The target is small ribosomal subunit protein bS6.

Target sequence: MTHYELLFVIKPTHTQEEIDAHIANVKASIEKDGGVIAATQNMGMRKLAYEVEKHNRGYYTAYYFTAKPATIIEVERLIRINESILKFMTVKYAKKKEIIAWETAVKRLNNPHSAKEEAVAPKVEVAPEATADSEA

Starting minibinder sequence: QKEEFFKSLMKLLEKYKDEMSPEEYEEVKKEIKDIMEKMSVEEFKEAVRNGDGSVRAVMMFLFFYGDLFEEEQ

Here is the predicted structure of the unmutated complex.
């Protein structure tokens, strides 16, 4: 089993339901031959820096997964023939340091608190709790 | 030349700095410098073609913002 990240972009002309179906189909292709999804990163609709097939936007999704090399070959083949996918990129994490980074990214994506760390409320200055006495 | 190649990559990074989180920007910037010190341009291009995780941050940056550095590959 090798550690992979697959990033792919879906045409903007689809409904959200169609986009979700294509995302699920990619997942199913990974899992069909024993691939294991470790994390999903949905980045949503984004502008492309350059036009692809006359589109300047696309829906970005990434899967982090482990799979056999034969599995990723078949997944990429299916993506290449999928007219709804504008582009994709596969990253292979082979070296120990790389695998540690992959695991860290997966852990962060699966941590429900990561979306809240930003708001670790900046030191709440006790704004002078205007004392309730001033209400009168 | 190697210097010119990586200068162009750095210029592209600065162009899109405001569309990235500070953490992403610094990660890509650090990796570009590391690659410049450790790899030839040819070695870097081969790593990108092979999807090598050693250059992952720069590959991701190019996937979002580069037309493969506006080069024909």
């Amino acid at each position: 089993m090798t550690h992979y990240e697959l990033l792919f972009v879906i045409k903007p002309t689809h409904t959200q339901e169609e986009i979700d179906a294509h995302i699920a189909n990619v997942k199913a292709s990974i899992e069909k031959d024993g691939g294991v999804i470790a994390a999903t990163q949905n980045m949503g609709m984004r502008k492309l820096a350059y036009e692809v097939e006359k589109h300047n936007r696309g829906y970005y999704t990434a899967y982090y997964f482990t799979a056999k090399p034969a599995t990723i070959i078949e997944v990429e083949r299916l993506i290449r023939i999928n007219e709804s996918i504008l582009k994709f990129m596969t990253v292979k994490y082979a070296k120990k340091k790389e695998i540690i980074a992959w695991e860290t990214a997966v852990k962060r994506l699966n941590n429900p608190h990561s979306a809240k760390e930003e708001a670790v409320a900046p030191k709440v200055e006790v704004a002078p709790e205007a004392t309730a006495d001033s209400e009168a | 030349q190697k210097e010119e190649f990586f200068k162009s990559l750095m210029k592209l990074l600065e162009k899109y700095k405001d569309e990235m989180s500070p953490e992403e920007y610094e990660e890509v910037k650090k990796e570009i410098k590391d690659i410049m010190e450790k790899m030839s341009v040819e070695e870097f291009k081969e790593a990108v073609r092979n999807g090598d995780g050693s250059v992952r941050a720069v590959m991701m940056f190019l996937f979002f913002y580069g037309d493969l550095f506006e080069e024909e590959q």

All structures were computer models, and effects on binding were predicted from them rather than measured.

The first design, G53→R/R56→M, ranked far below the starting binder. Binder G53 had formed a backbone hydrogen bond with target K92, while R56, in helix 4, had made a salt bridge to target E5 and hydrogen bonds to target Y64 and Y93. The variant gave no reliable complex. Methionine cannot replace those polar interactions, although arginine may also have crowded the loop at 53. The starting binder remained the template.

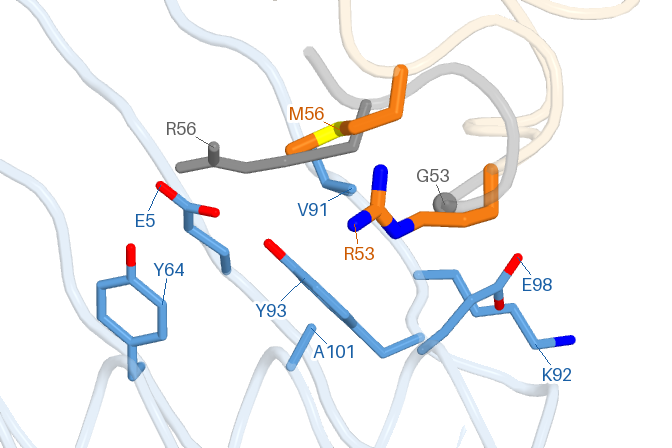
G53→R/R56→M is shown with old side chains in gray, new ones in orange, and target residues, including E5, Y64, K92 and Y93, in blue. In every panel, a dashed line is a polar contact in that particular model; the text counts only contacts that most of the models share.

With K38→H/G53→A, predicted affinity increased, and this design became the template. Binder A53 kept the backbone bond to target K92 and added packing against target Y93 and E98, though binder F64 lost contact with target L7. Position 38 made no lasting contact, so the added methyl group is the likelier cause.

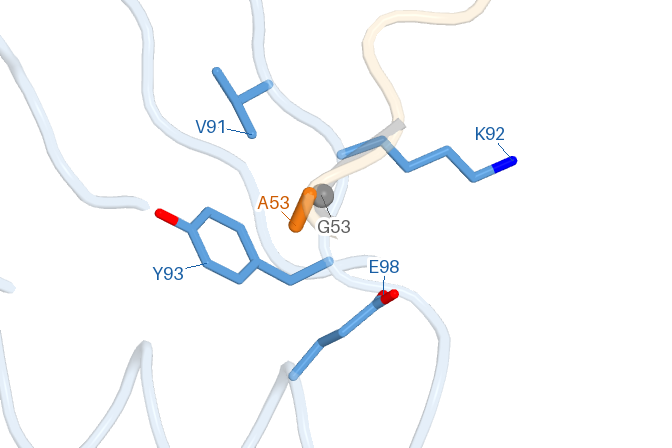
G53→A is shown with target V91, K92, Y93 and E98.

F64→D/E71→K ranked higher and was carried forward. Binder F64 had rested against target R46 and Y60, whereas aspartate hydrogen-bonded to that tyrosine. A carboxylate plausibly suits a site offering a hydroxyl and a positive charge. Position 71 stayed off the interface. Elsewhere, binder Y16 left target A49, and binder D52 no longer lay near the like charge of target E98.

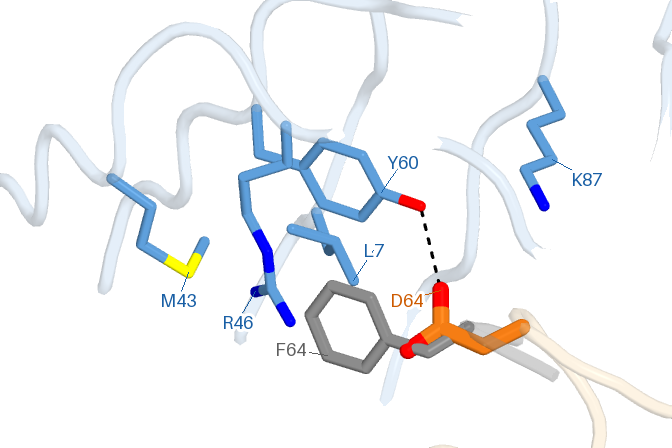
F64→D is shown with target L7, R46, Y60 and K87.

A53→N/R56→H/Y65→V was predicted to weaken binding greatly, and the binder could not be placed with confidence. Histidine, short and mostly neutral, probably could not maintain the salt bridge to target E5. However, the substitutions also replaced the alanine against target Y93 and the tyrosine against target A49, so the effects cannot be separated.

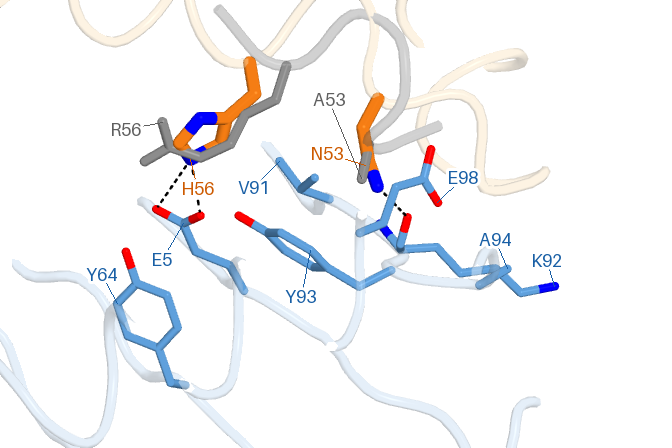
A53→N/R56→H is shown with target E5, Y64, Y93 and E98.

The calculation favored E31→Q/E46→R/M60→Y, which became the template. Binder M60 had contacted target L7 and M89. Tyrosine kept both contacts and also reached target E5, hydrogen-bonding to it. A ring tipped with a hydroxyl appears to suit this nonpolar patch with an acidic edge. Binder positions 31 and 46 lay outside the interface.

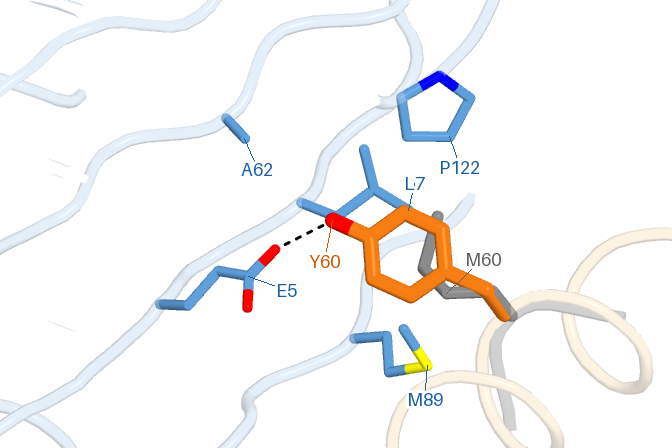
M60→Y is shown with target E5, L7 and M89, with the old binder laid onto the new pose.

For E43→Q/D52→N, predicted affinity decreased sharply, and no dependable binding mode emerged. Binder E43 had no regular target partner, and D52 only grazed target V91 and K92. These contacts do not explain the result.

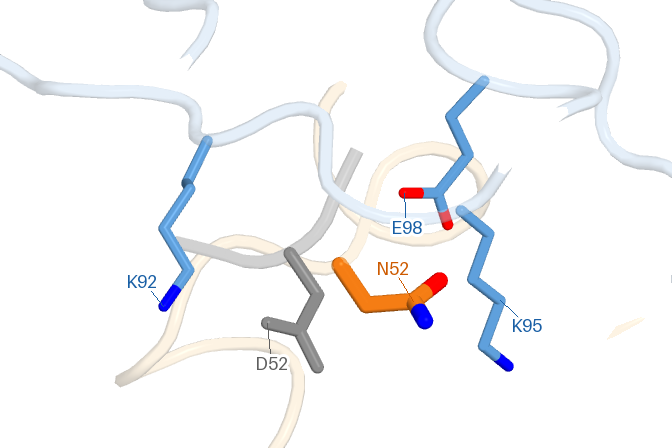
D52→N is superimposed on the earlier pose beside target K92, K95 and E98.

A53→M/S54→M/D67→V ranked lower than the template. Binder M53 preserved the alanine's contacts and added target V91, while position 54 still only brushed target E98. Binder V67 lost the aspartate's contact with target Y50, and the template's salt bridge between binder D64 and target R46 disappeared. These losses may have outweighed the extra packing.

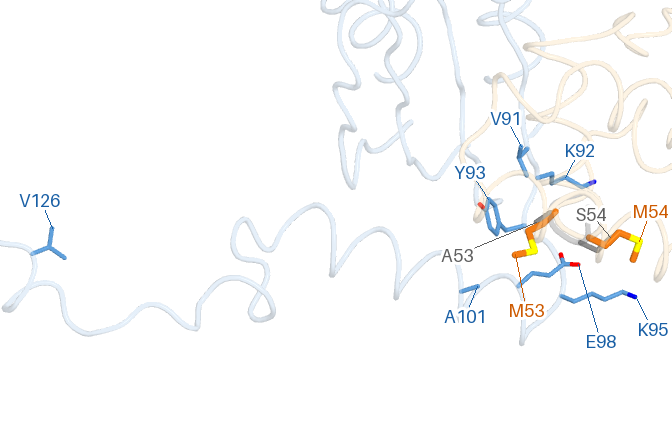
A53→M/S54→M is shown with target V91, K92, Y93 and E98.

A57→P/M59→L left predicted affinity about the same, and the template was retained. Binder position 57 did not engage the target. L59 kept contact with target M89 and gained target V91, but binder R56 lost that valine and binder D64 lost its salt bridge. The changes may have offset one another.

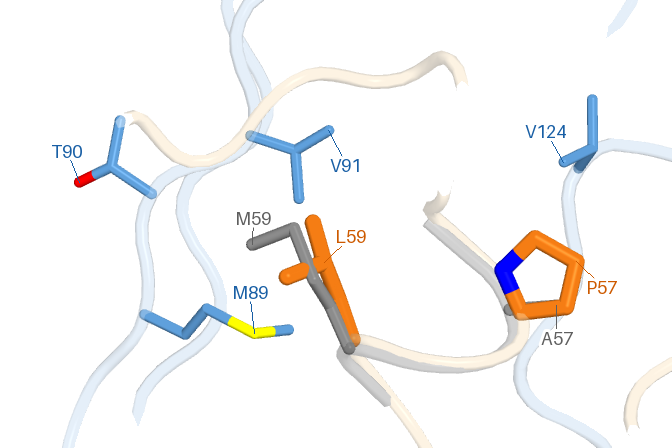
A57→P/M59→L is shown with target M89, T90 and V91.

D34→A/R56→M/M59→E was strongly disfavored by the calculation, with no convincing complex. Binder D34 had been away from the interface. More probable causes were the removal of the charge paired with target E5 and the introduction of a carboxylate beside nonpolar target M89.

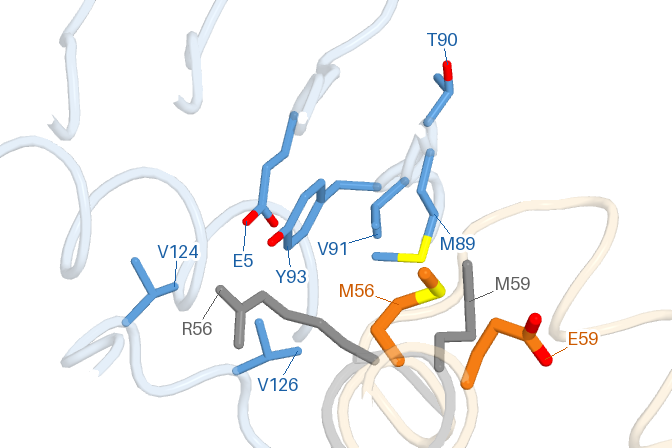
R56→M/M59→E is overlaid on the earlier pose with target E5, M89, V91 and Y93.

D34→Y/A53→V was predicted to diminish binding severely and left the binder's placement uncertain. Valine branches close to the backbone and may fit poorly where the loop bonds to target K92, a site that had accommodated unbranched methionine. An effect of the tyrosine at 34 cannot be excluded.

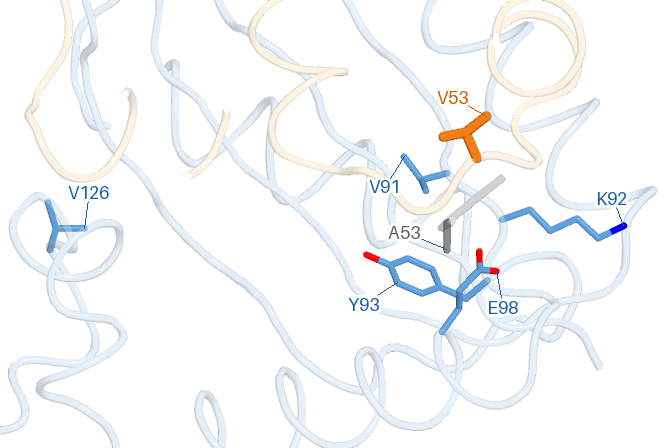
A53→V is shown with target V91, K92, Y93 and E98.

E24→S/F63→K ranked far lower and yielded no trustworthy pose. Binder E24 had only skimmed target R46, but F63 had nestled among target L7, V9, Y60, K87, F88 and M89. Lysine probably suits this largely hydrophobic pocket poorly, especially beside the positive charge of target K87.

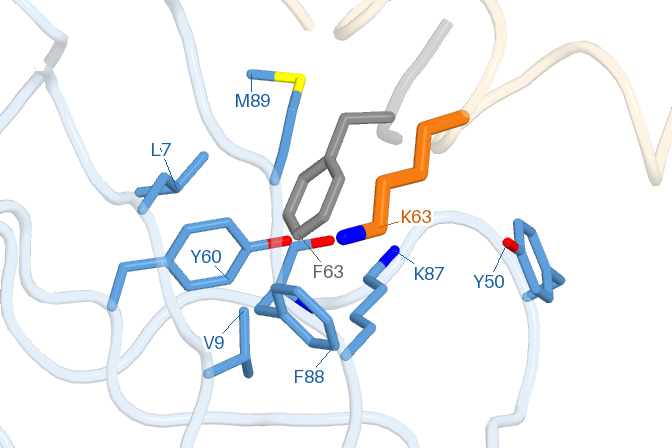
F63→K is overlaid on the earlier pose with target L7, V9, Y60, K87, F88 and M89.

Y60→L/F63→E/D67→I caused a large decrease in predicted affinity. Binder L60 retained target M89 but lost E5 and L7, binder E63 contacted only target K87, and binder I67 no longer held target Y50. Binder M59 shifted from target M89 to V91, and D64 from target R46 to K87. The reduced packing along helix 4 is a likely explanation.

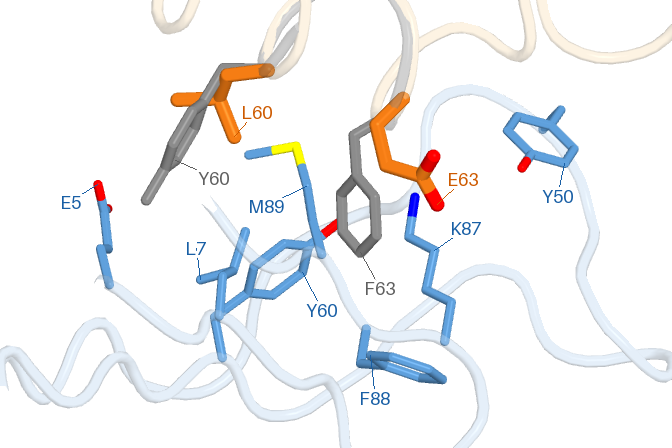
Y60→L/F63→E is shown with target E5, L7, Y60, K87 and M89.

The calculation heavily disfavored E27→A/S54→A/D67→K. Binder position 27 remained off the interface, A54 lost a glancing contact with target E98, and K67 still lay against target Y50. The binder shifted on the target, but these small contact changes offer no clear cause.

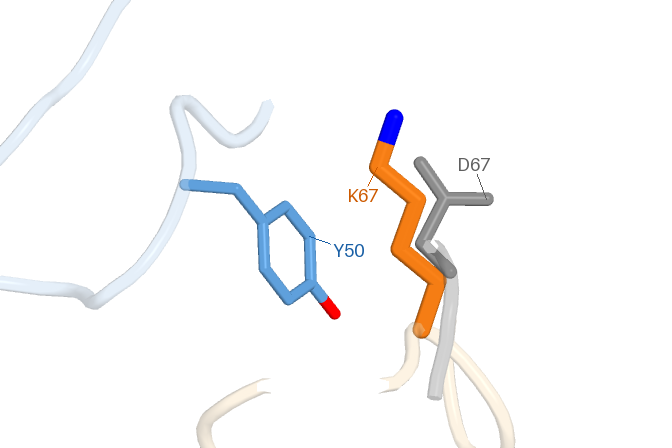
D67→K is shown with target Y50.

F5→Y/L12→F/D67→P was predicted to boost binding and became the template. Binder P67 maintained contact with target Y50, and neighboring L68 gained target A49, although binder D64 lost its salt bridge to target R46. Proline often packs well against aromatic rings and may have repositioned the end of helix 4. Positions 5 and 12 made no persistent target contacts but could have contributed through the binder's fold.

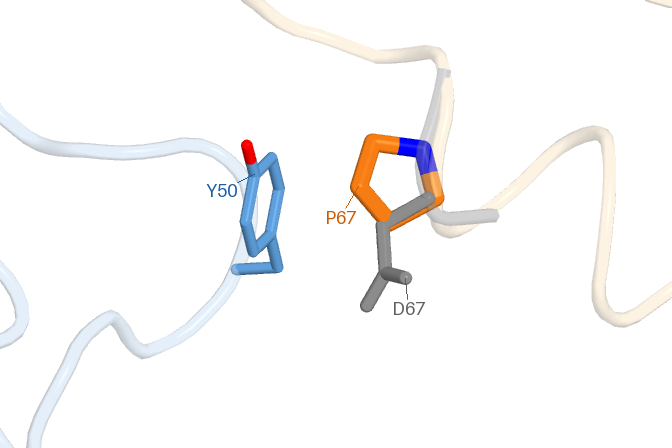
D67→P is shown with target Y50.

With Q31→I/A53→Y/F63→A, predicted affinity fell steeply, and no well-defined complex was obtained. Binder position 31 had been outside the interface. Alanine at 63 would leave the hydrophobic pocket mostly empty, and tyrosine at 53 might crowd target Y93.

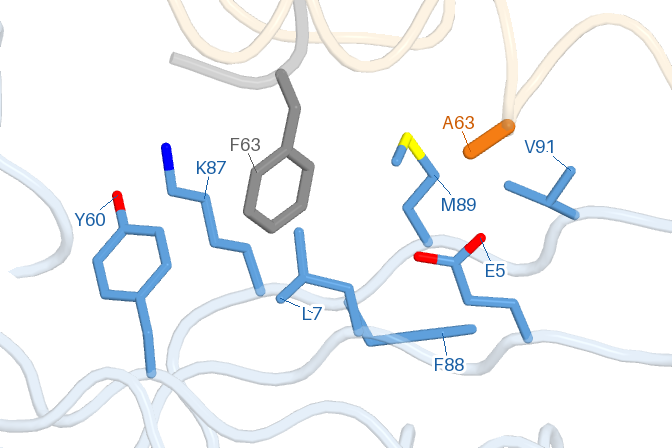
F63→A is superimposed on the earlier pose with target L7, Y60, K87, F88 and M89.

Q31→E/Y60→Q/F63→I ranked far below the template. Binder position 31 still had no partner, while Q60 lost target E5 and L7 and scarcely reached M89. Binder I63 kept target K87, F88 and M89 but lost L7, V9 and Y60, suggesting that a smaller hydrophobic side chain cannot span the pocket.

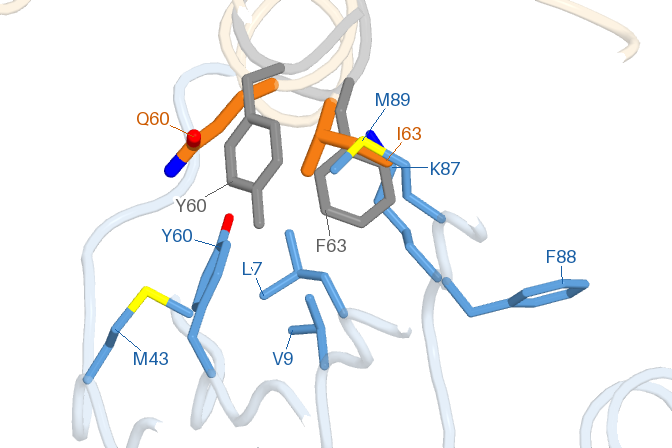
Y60→Q/F63→I is shown with target L7, V9, Y60, K87, F88 and M89.

A53→S/F63→Y was predicted to weaken binding substantially. Binder S53 added hydrogen bonds to target E98 and the K92 backbone, and Y63 kept the pocket contacts while adding bonds to the backbone of target K87 and F88. Binder D64 gained a salt bridge to target K87, whereas L68 lost contact with target Y50. The contacts do not readily explain the decline, though removing two hydroxyls from water may have cost more than their bonds returned.

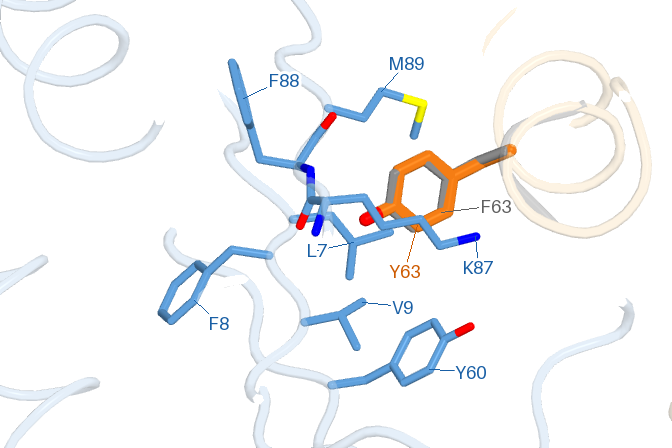
F63→Y is shown with target L7, V9, Y60, K87, F88 and M89.

The best design overall was the template carrying F5→Y/L12→F/E31→Q/K38→H/E46→R/G53→A/M60→Y/F64→D/D67→P/E71→K. It ranked far above the starting binder, and its interface was modelled with confidence.

Final sequence: QKEEYFKSLMKFLEKYKDEMSPEEYEEVKKQIKDIMEHMSVEEFKRAVRNGDASVRAVMYFLFDYGPLFEKEQ

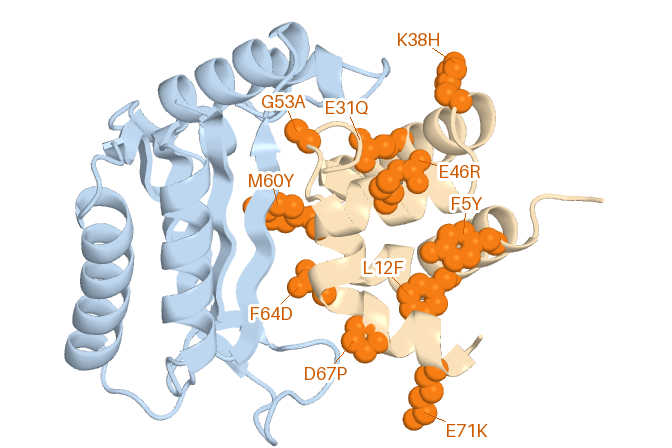
The final complex is shown with the target in pale blue, the binder in pale orange and the substituted side chains as orange spheres.

Against bS6, the predictions favored a binder that lays helix 4 across the target's strands while loop residues G51 and A53 bond to the backbone of target K92. The preferred helix carried arginine at 56 for target E5, Y64 and Y93; methionine or leucine at 59 for target M89; tyrosine at 60 for target E5, L7 and M89; and phenylalanine at 63 for the hydrophobic pocket. Farther along, aspartate at 64 bonded to target Y60, and binder Y65, P67 and L68 covered target A49 and Y50.

The predictions disfavored every design that replaced binder R56 or F63, even with tyrosine at 63, as well as those that replaced A53, shortened Y60 or neutralized D52. Because all substitutions were made in combination, each of these single-position preferences remains an inference.